Q: What surface of the target does this binder cover?

A: It covers a patch of loops, strands and a short helical stretch on an alphaproteobacterial NADH:FAD oxidoreductase. All structures and binding outcomes here are computed predictions, not measurements.

Q: The target sequence is: MGSIIRKKRDNIDISTFWNAIGHRPSGITLVTANGENGSAGFLALSTAHVTATPPTMLVSIEKKTSALKAILESNHFAINILPLGTEELVNSFAGKGDLKGAERFDPKLWTIMSSGAPIYNSAVMAMDCMVEEVIERKSVSIVIGQVIDLLINQDQSAIIYYKGNYRSLPEKN

The starting minibinder, 83 residues long, is: MELTKEEKVREAIEALKDYLRNAKTPMDRARGFARVGRRVLEALSDPDDAIALLEELLEIAGDDHPARVHFESAMQMAARRRR

The two are predicted to dock like this:
Amino acid sequence: MGSIIRKKRDNIDISTFWNAIGHRPSGITLVTANGENGSAGFLALSTAHVTATPPTMLVSIEKKTSALKAILESNHFAINILPLGTEELVNSFAGKGDLKGAERFDPKLWTIMSSGAPIYNSAVMAMDCMVEEVIERKSVSIVIGQVIDLLINQDQSAIIYYKGNYRSLPEKN
Amino acid sequence: MELTKEEKVREAIEALKDYLRNAKTPMDRARGFARVGRRVLEALSDPDDAIALLEELLEIAGDDHPARVHFESAMQMAARRRR
């Protein structure tokens, strides 16, 4: 009688699905774009690589997400993996705190690379992408982008999201 | 009142020059380049006309990297319109 939870199709409700997704450890990913009405971003669990030849990423984005408009207007997006110590920034994009919209993009902390999408200076890793294709599915748009620039901050450590909590990686291998 | 092709070309060139001269931040400049590229694709339905204008905009932008990235991307999108 283990602690295994199994749900079949008709019993996979929304909360069960997100709980299952939360059991995959992941970095905190902030997807950003520089739209006509200012910079926008959202916290994403749905980024994945497509291929390395050429370097290509995808992001699945709810159509109601305001950042999607900025992505489509600009034909670009950036993927930023956030480092330890940025939990307040994460909370800001999760809808907590006092800053809203473009105010969350402090020019001392944010720059651009090739496309003009906002790049977090201290990101663990950032990928700067130009939109290649948009695929409509249900309530989401799957945005496929070619990576045209990137950075890796080898000295930064990532926040890990796992089982609904922020964690750090152990320092020991 | 619909603009002629020549008026659309002139508008795109002037918009680009304005962003190059007057944008206050690198992000604002990049936003301008994205807007110009999108407007060209919307205004010029003929892919060859759009590509020709985008090539001219690339020349005017010179080695401005975000402009080159956006206009080259727009050229690829225009090329996909060919049937």

How do they meet?

A: Binder helix 2 lies against target Asn34 to Glu36, Glu73, Ser74 and Ile112. Helix 4 meets target Asn75, Ser114, Ser115, Met130 and Ile148. Each mutant carries replacements in the binder and is compared with the parent sequence, meaning the best design so far.

Q: Does p.Met27Trp/p.His65Asp improve the fit to the target?

A: No, predicted binding worsens greatly. Binder Met27 rests against target Trp110, Ile112 and Pro118, and His65 hydrogen-bonds to target Ser114. The mutant cannot be placed reliably. Tryptophan's bulk or aspartate's charge could be responsible.

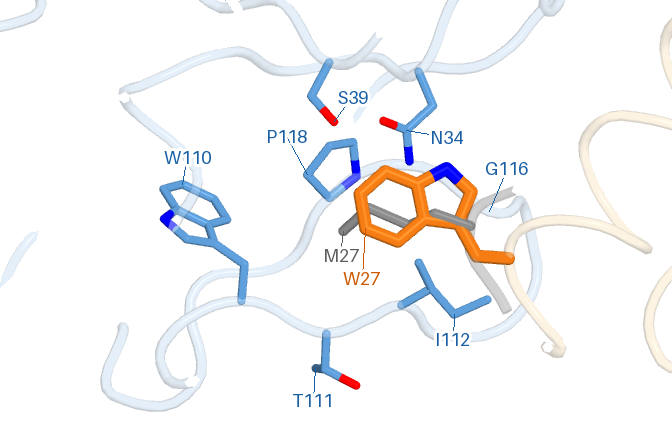
Binder p.Met27Trp is shown with the old side chain gray, the new one orange and target residues, including Trp110, Ile112 and Pro118, blue. Only one of the repeated predictions is pictured each time, with dashes for its possible hydrogen bonds; the text counts only contacts that most of the models share.

Q: What would you expect p.Pro66Met to do to binding?

A: Probably strengthen it, so this becomes the parent sequence. In helix 4, Pro66 grazes target Ile112 to Ser114, and methionine extends that light contact to Ser115 and Gly116. Elsewhere, binder Arg80 gains a salt bridge to target Glu132, while Met27 leaves target Pro118. A more flexible residue may let the helix settle differently.

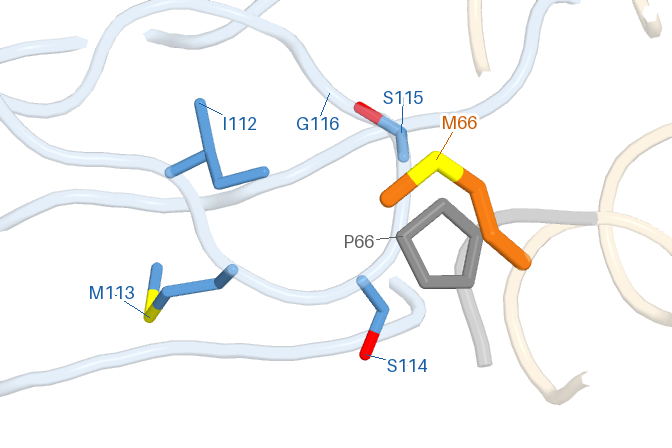
Binder p.Pro66Met is shown beside target Ile112 to Gly116.

Q: Is p.Arg31His/p.Ala34Val expected to keep, gain or lose binding?

A: It is likely to lose a great deal. In helix 2, Arg31 hydrogen-bonds to target Asn34 and the Gly35 backbone, while binder Ala34 sits against target Ser74. No dependable complex emerges for the mutant. Histidine may lack reach, or valine may crowd the serine.

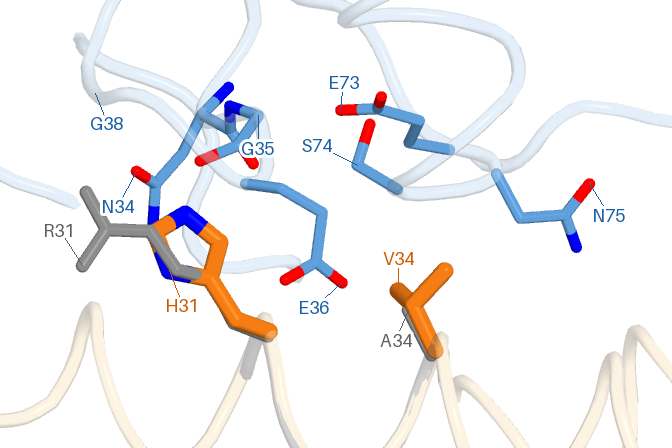
Binder p.Arg31His/p.Ala34Val is overlaid on the parent's pose near target Asn34, Gly35 and Ser74.

Q: In brief, what is the predicted consequence of p.Val69Trp?

A: A steep decline. Val69, in helix 4, nestles against target Met130 and Ile148. With tryptophan the binder's placement becomes uncertain, suggesting that this hydrophobic spot cannot take a large ring.

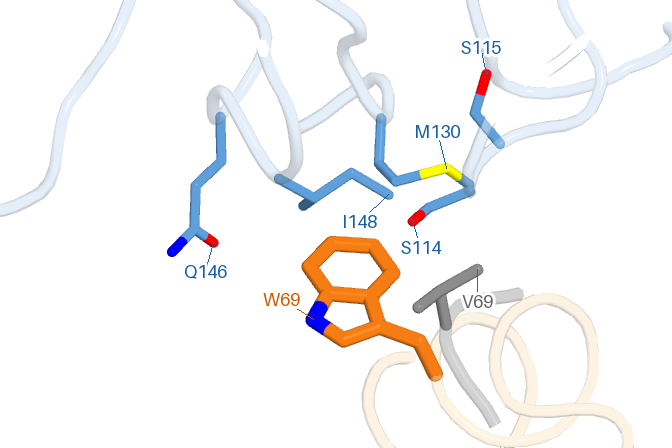
Binder p.Val69Trp is shown with target Met130 and Ile148.

Q: Would swapping the parent sequence for p.Met66Glu/p.Val69Ile improve the design?

A: No, it is a major predicted setback. Binder Met66 skims the target loop around Ser114, and Val69 meets target Met130 and Ile148, but the mutant has no trustworthy placement. Either the charge beside the loop or isoleucine's extra carbon may be unwelcome.

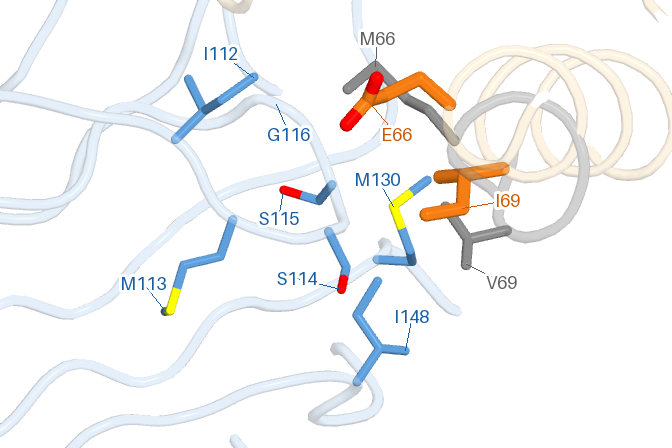
Binder p.Met66Glu/p.Val69Ile is shown near target Ser114, Met130 and Ile148.

Q: Does p.Met27Gln/p.Gln76Glu gain or lose affinity?

A: Neither; predicted affinity is about the same, and the parent sequence stays. Binder Gln27 still leans on target Ile112 but lacks methionine's contacts with target Asn34. Position 76, in helix 4, only brushes target Gln146 with either side chain.

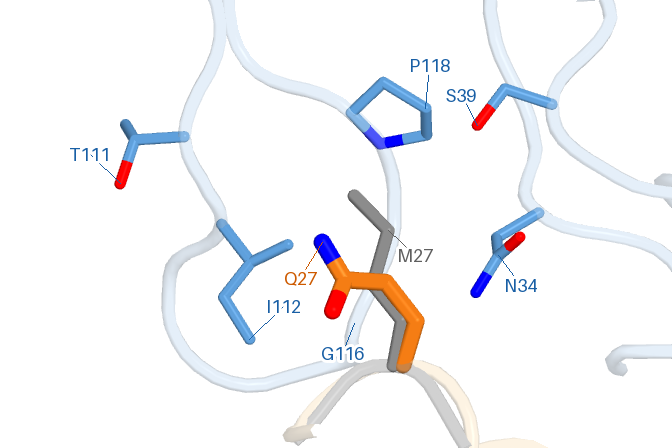
Binder p.Met27Gln is shown with target Asn34 and Ile112.

Q: Does p.Met27Phe make the interface more complementary?

A: No, modelled binding is far worse. Binder Met27 touches target Asn34 and Ile112, with a backbone hydrogen bond to the former, whereas the mutant finds no convincing position. A rigid ring probably fits poorly where a flexible chain can adapt.

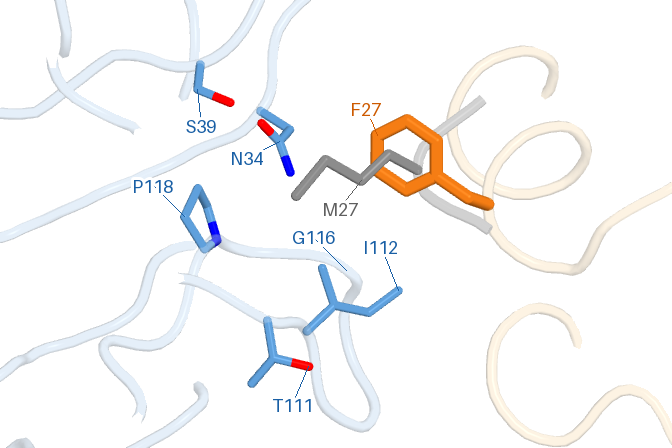
Binder p.Met27Phe is shown near target Asn34, Ile112 and Pro118.

Q: What should p.Arg31Leu do to binding strength, if anything?

A: Probably weaken it severely in this parent sequence. Leucine's side chain cannot make arginine's hydrogen bonds to target Asn34 and Gly35. That may matter here, but the mutant complex is too uncertain to show a cause.

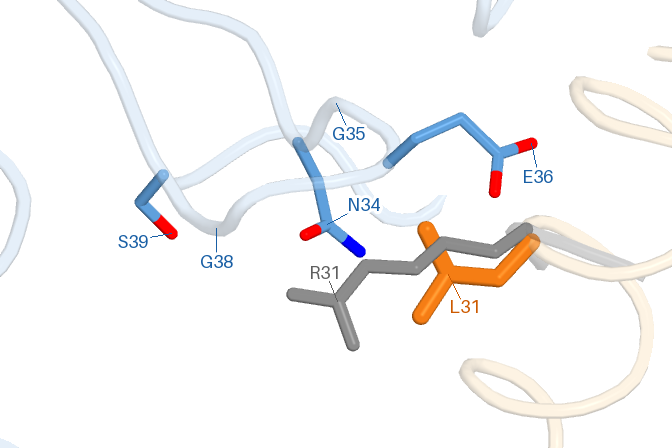
Binder p.Arg31Leu is overlaid on the parent's pose beside target Asn34, Gly35 and Glu36.

Q: Should p.Pro26Asp/p.Met27Gln keep, gain or lose binding?

A: It is likely to keep it, and the parent sequence is retained. In helix 2, Asp26 lies more fully against target Ile112 than proline does. Binder Gln27 preserves methionine's contacts with target Asn34 and Ile112, perhaps because the two side chains are similar in length and flexibility.

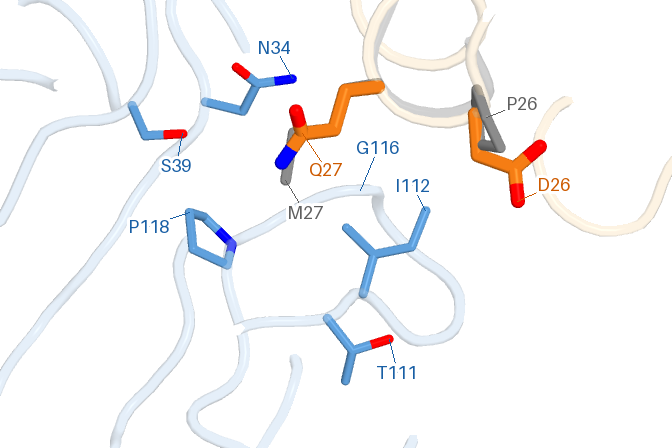
Binder p.Pro26Asp/p.Met27Gln is shown with target Asn34 and Ile112.

Q: What is predicted for p.Arg21Glu/p.Met27Gln?

A: Improvement. Both replacements enter the parent sequence. Binder Gln27 again keeps the contacts with target Asn34 and Ile112, and position 21, in helix 1, has no persistent target contact before or after. The contacts do not explain the gain, and neither replacement is tested alone.

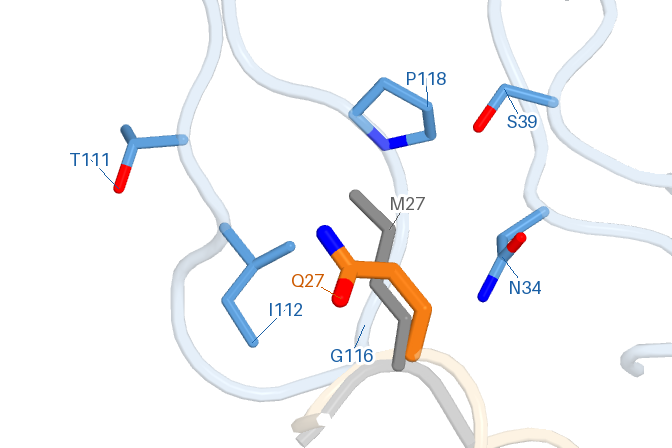
Binder p.Met27Gln is shown near target Asn34, Ile112 and Pro118.

Q: Would moving to p.Pro26Ile/p.Arg35Ala improve the design?

A: No, it is a predicted setback. Binder position 26 touches target Ile112 either way, but alanine removes the salt bridge from Arg35, in helix 2, to target Glu36. That lost charge pair is a plausible cause, though isoleucine may contribute.

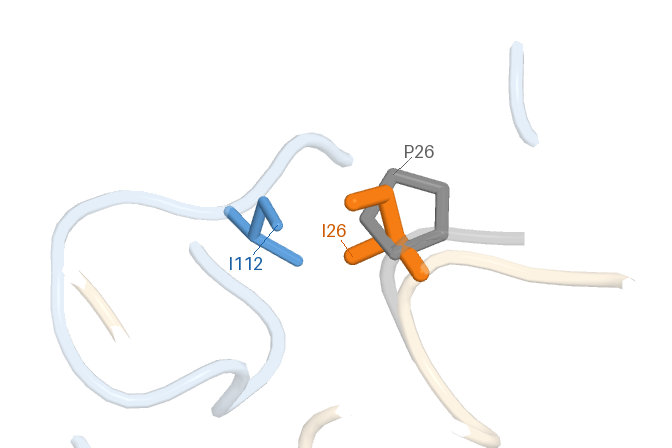
Binder p.Pro26Ile is shown beside target Ile112.

Q: Does p.Arg31Leu/p.Leu44Phe gain or lose affinity?

A: It gains predicted affinity, and both replacements carry forward. Binder Leu31 trades hydrogen bonds to target Asn34 and Gly35 for packing against Gly35 and Ser74, while binder Arg38 loses its salt bridge to target Glu36. Position 44, in a binder loop, makes no lasting target contact either way.

Leu31 fares badly in the earlier parent sequence, so its effect seems to depend on Phe44, the inherited Glu21 and Gln27, or some combination. The contacts do not say which.

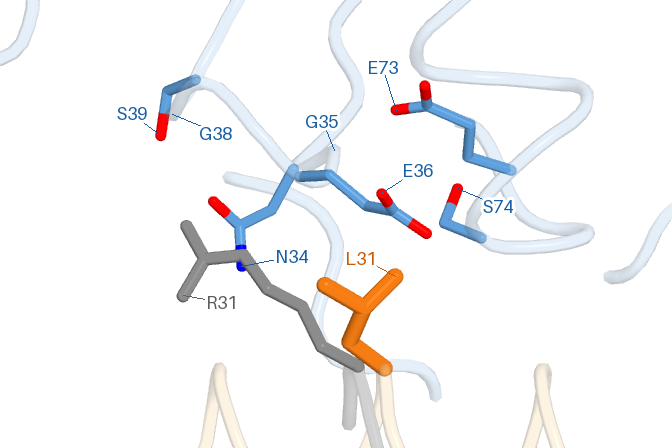
Binder p.Arg31Leu is shown with target Asn34, Gly35 and Ser74.

Q: Does p.Leu31Arg/p.Gln76Val improve the fit?

A: No, predicted binding worsens. Binder Arg31 regains its hydrogen bond to the target Gly35 backbone, and Arg38 its salt bridge to target Glu36, but leucine's packing disappears. Binder position 76 shifts its faint contact from target Gln146 to Glu132. Packing may be worth more than those polar bonds in this background, although valine could also be costly.

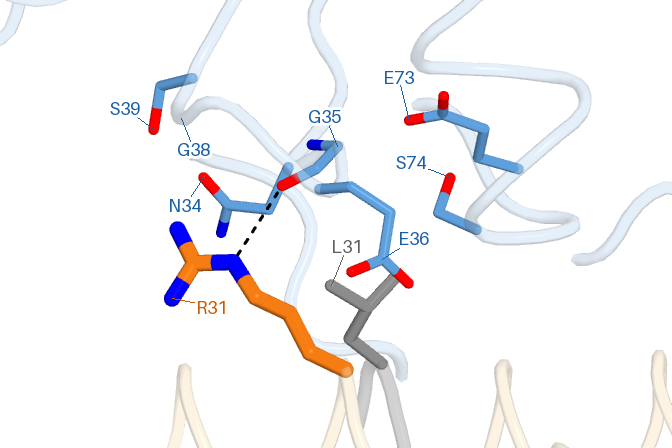
Binder p.Leu31Arg is shown near target Gly35, Glu36 and Ser74.

Q: What would you expect p.Lys17Arg to do to binding?

A: Probably nothing, so it is not kept. Neither positively charged residue engages the target steadily from this helix 1 position. Binder Arg80 adds packing against target Glu132, without evident benefit.

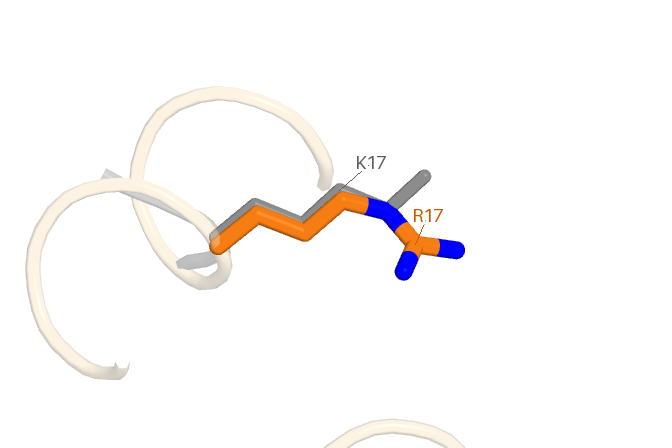
Binder p.Lys17Arg is shown with no target residue close enough to draw.

Q: Is p.Arg68Gln likely to keep, gain or lose binding?

A: Likely to keep it, leaving the parent sequence unchanged. Although position 68 lies in helix 4, neither side chain holds a contact with the target, which may be why its charge is dispensable.

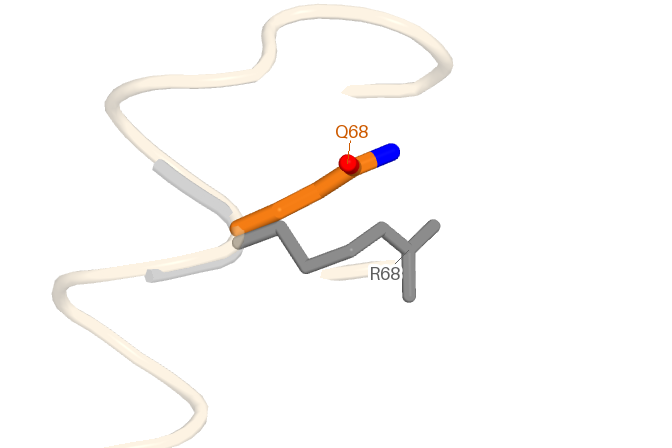
Binder p.Arg68Gln is shown with no target residue in drawing range.

Q: Briefly, what is the predicted effect of p.Val69Phe/p.Gln76Val?

A: A large decline. Binder Phe69 keeps valine's contacts with target Met130 and Ile148 and adds Ser115, but binder His70 comes off Met130. Val76 loses the slight touch on target Gln146, and binder Arg38 regains its bridge to target Glu36. The ring may crowd out its neighbor, in keeping with the tryptophan result at 69, though its effect is not isolated.

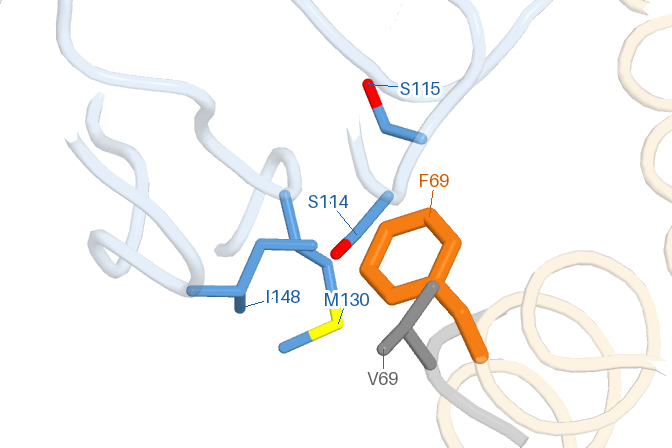
Binder p.Val69Phe is shown with target Ser115, Met130 and Ile148.

Q: Would p.Leu31Glu/p.His65Ser improve on the parent sequence?

A: No, the prediction is a severe setback. Binder Leu31 lies against target Gly35 and Ser74, and His65 both packs against and hydrogen-bonds to target Ser114. The mutant's binding mode is unresolved. Glutamate may be repelled by target Glu36 and Glu73, and serine may be too short to replace histidine.

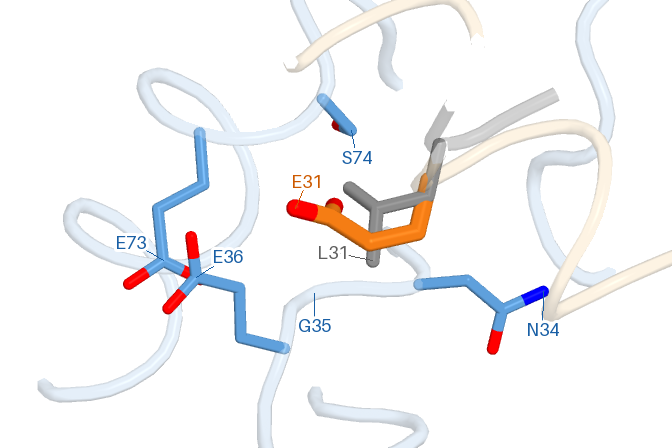
Binder p.Leu31Glu is shown near target Gly35, Glu36, Glu73 and Ser74.

Q: Does p.Arg38Gln/p.His70Thr gain or lose affinity?

A: It loses much of its predicted affinity. Arg38, in helix 2, hydrogen-bonds to the backbone of target Leu72 and Glu73. His70, in helix 4, bonds to the target Ser115 backbone and rests on Met130. The mutant does not dock reliably, perhaps because the shorter side chains cannot span those gaps.

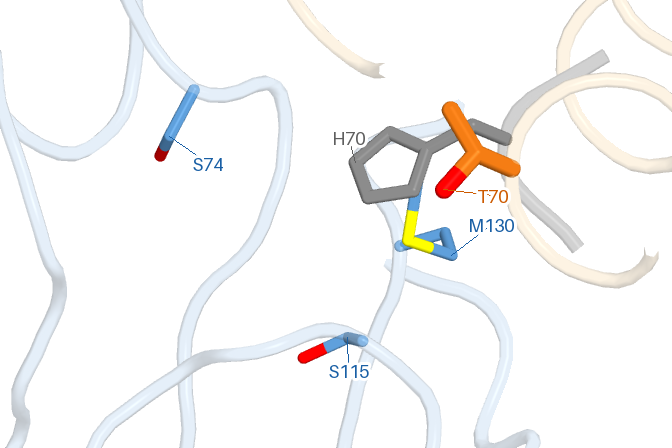
Binder p.His70Thr is shown with target Ser74, Ser115 and Met130.

Q: Which design comes out best overall?

A: The one carrying p.Arg21Glu/p.Met27Gln/p.Arg31Leu/p.Leu44Phe/p.Pro66Met. It is predicted to bind far better than the start, with a confidently modelled interface.

Its sequence is: MELTKEEKVREAIEALKDYLENAKTPQDRALGFARVGRRVLEAFSDPDDAIALLEELLEIAGDDHMARVHFESAMQMAARRRR

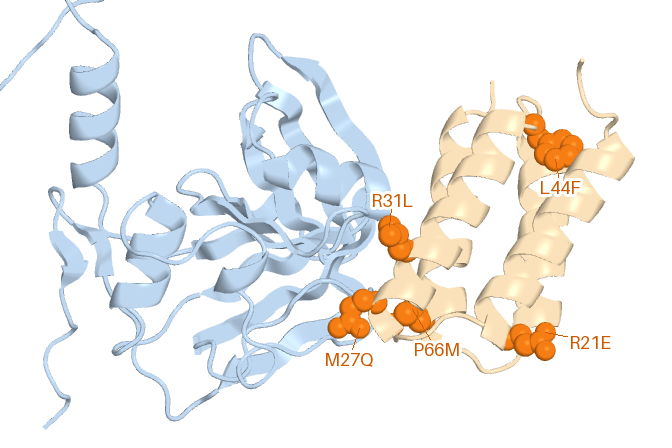
The final complex is shown with the target pale blue, the binder pale orange and the side chains that differ from the start as orange spheres.

Q: What does this target want from a binder?

A: The predictions favor compact packing flanked by long polar side chains. On binder helix 4, that means a small hydrophobic Val69 against target Met130 and Ile148, with His65, His70 and Ser73 hydrogen-bonding to target Ser114, Ser115 and Asn75, respectively. Methionine is preferred to proline at 66, and binder Arg80 pairs with target Glu132 and Glu133.

On helix 2, they favor a flexible glutamine or methionine at 27, a small Ala34 against target Ser74, Arg35 paired with target Glu36, and Arg38 reaching the backbone of target Leu72 and Glu73. Binder Leu31 is favored only in the background containing Glu21, Gln27 and Phe44, so these are best carried together.

The predictions argue against aromatic rings at binder positions 27 and 69. Acidic residues at 31, 65 or 66, and shortening the interface arginines or histidines to alanine, glutamine, serine or threonine, also look risky, although that evidence comes from paired replacements.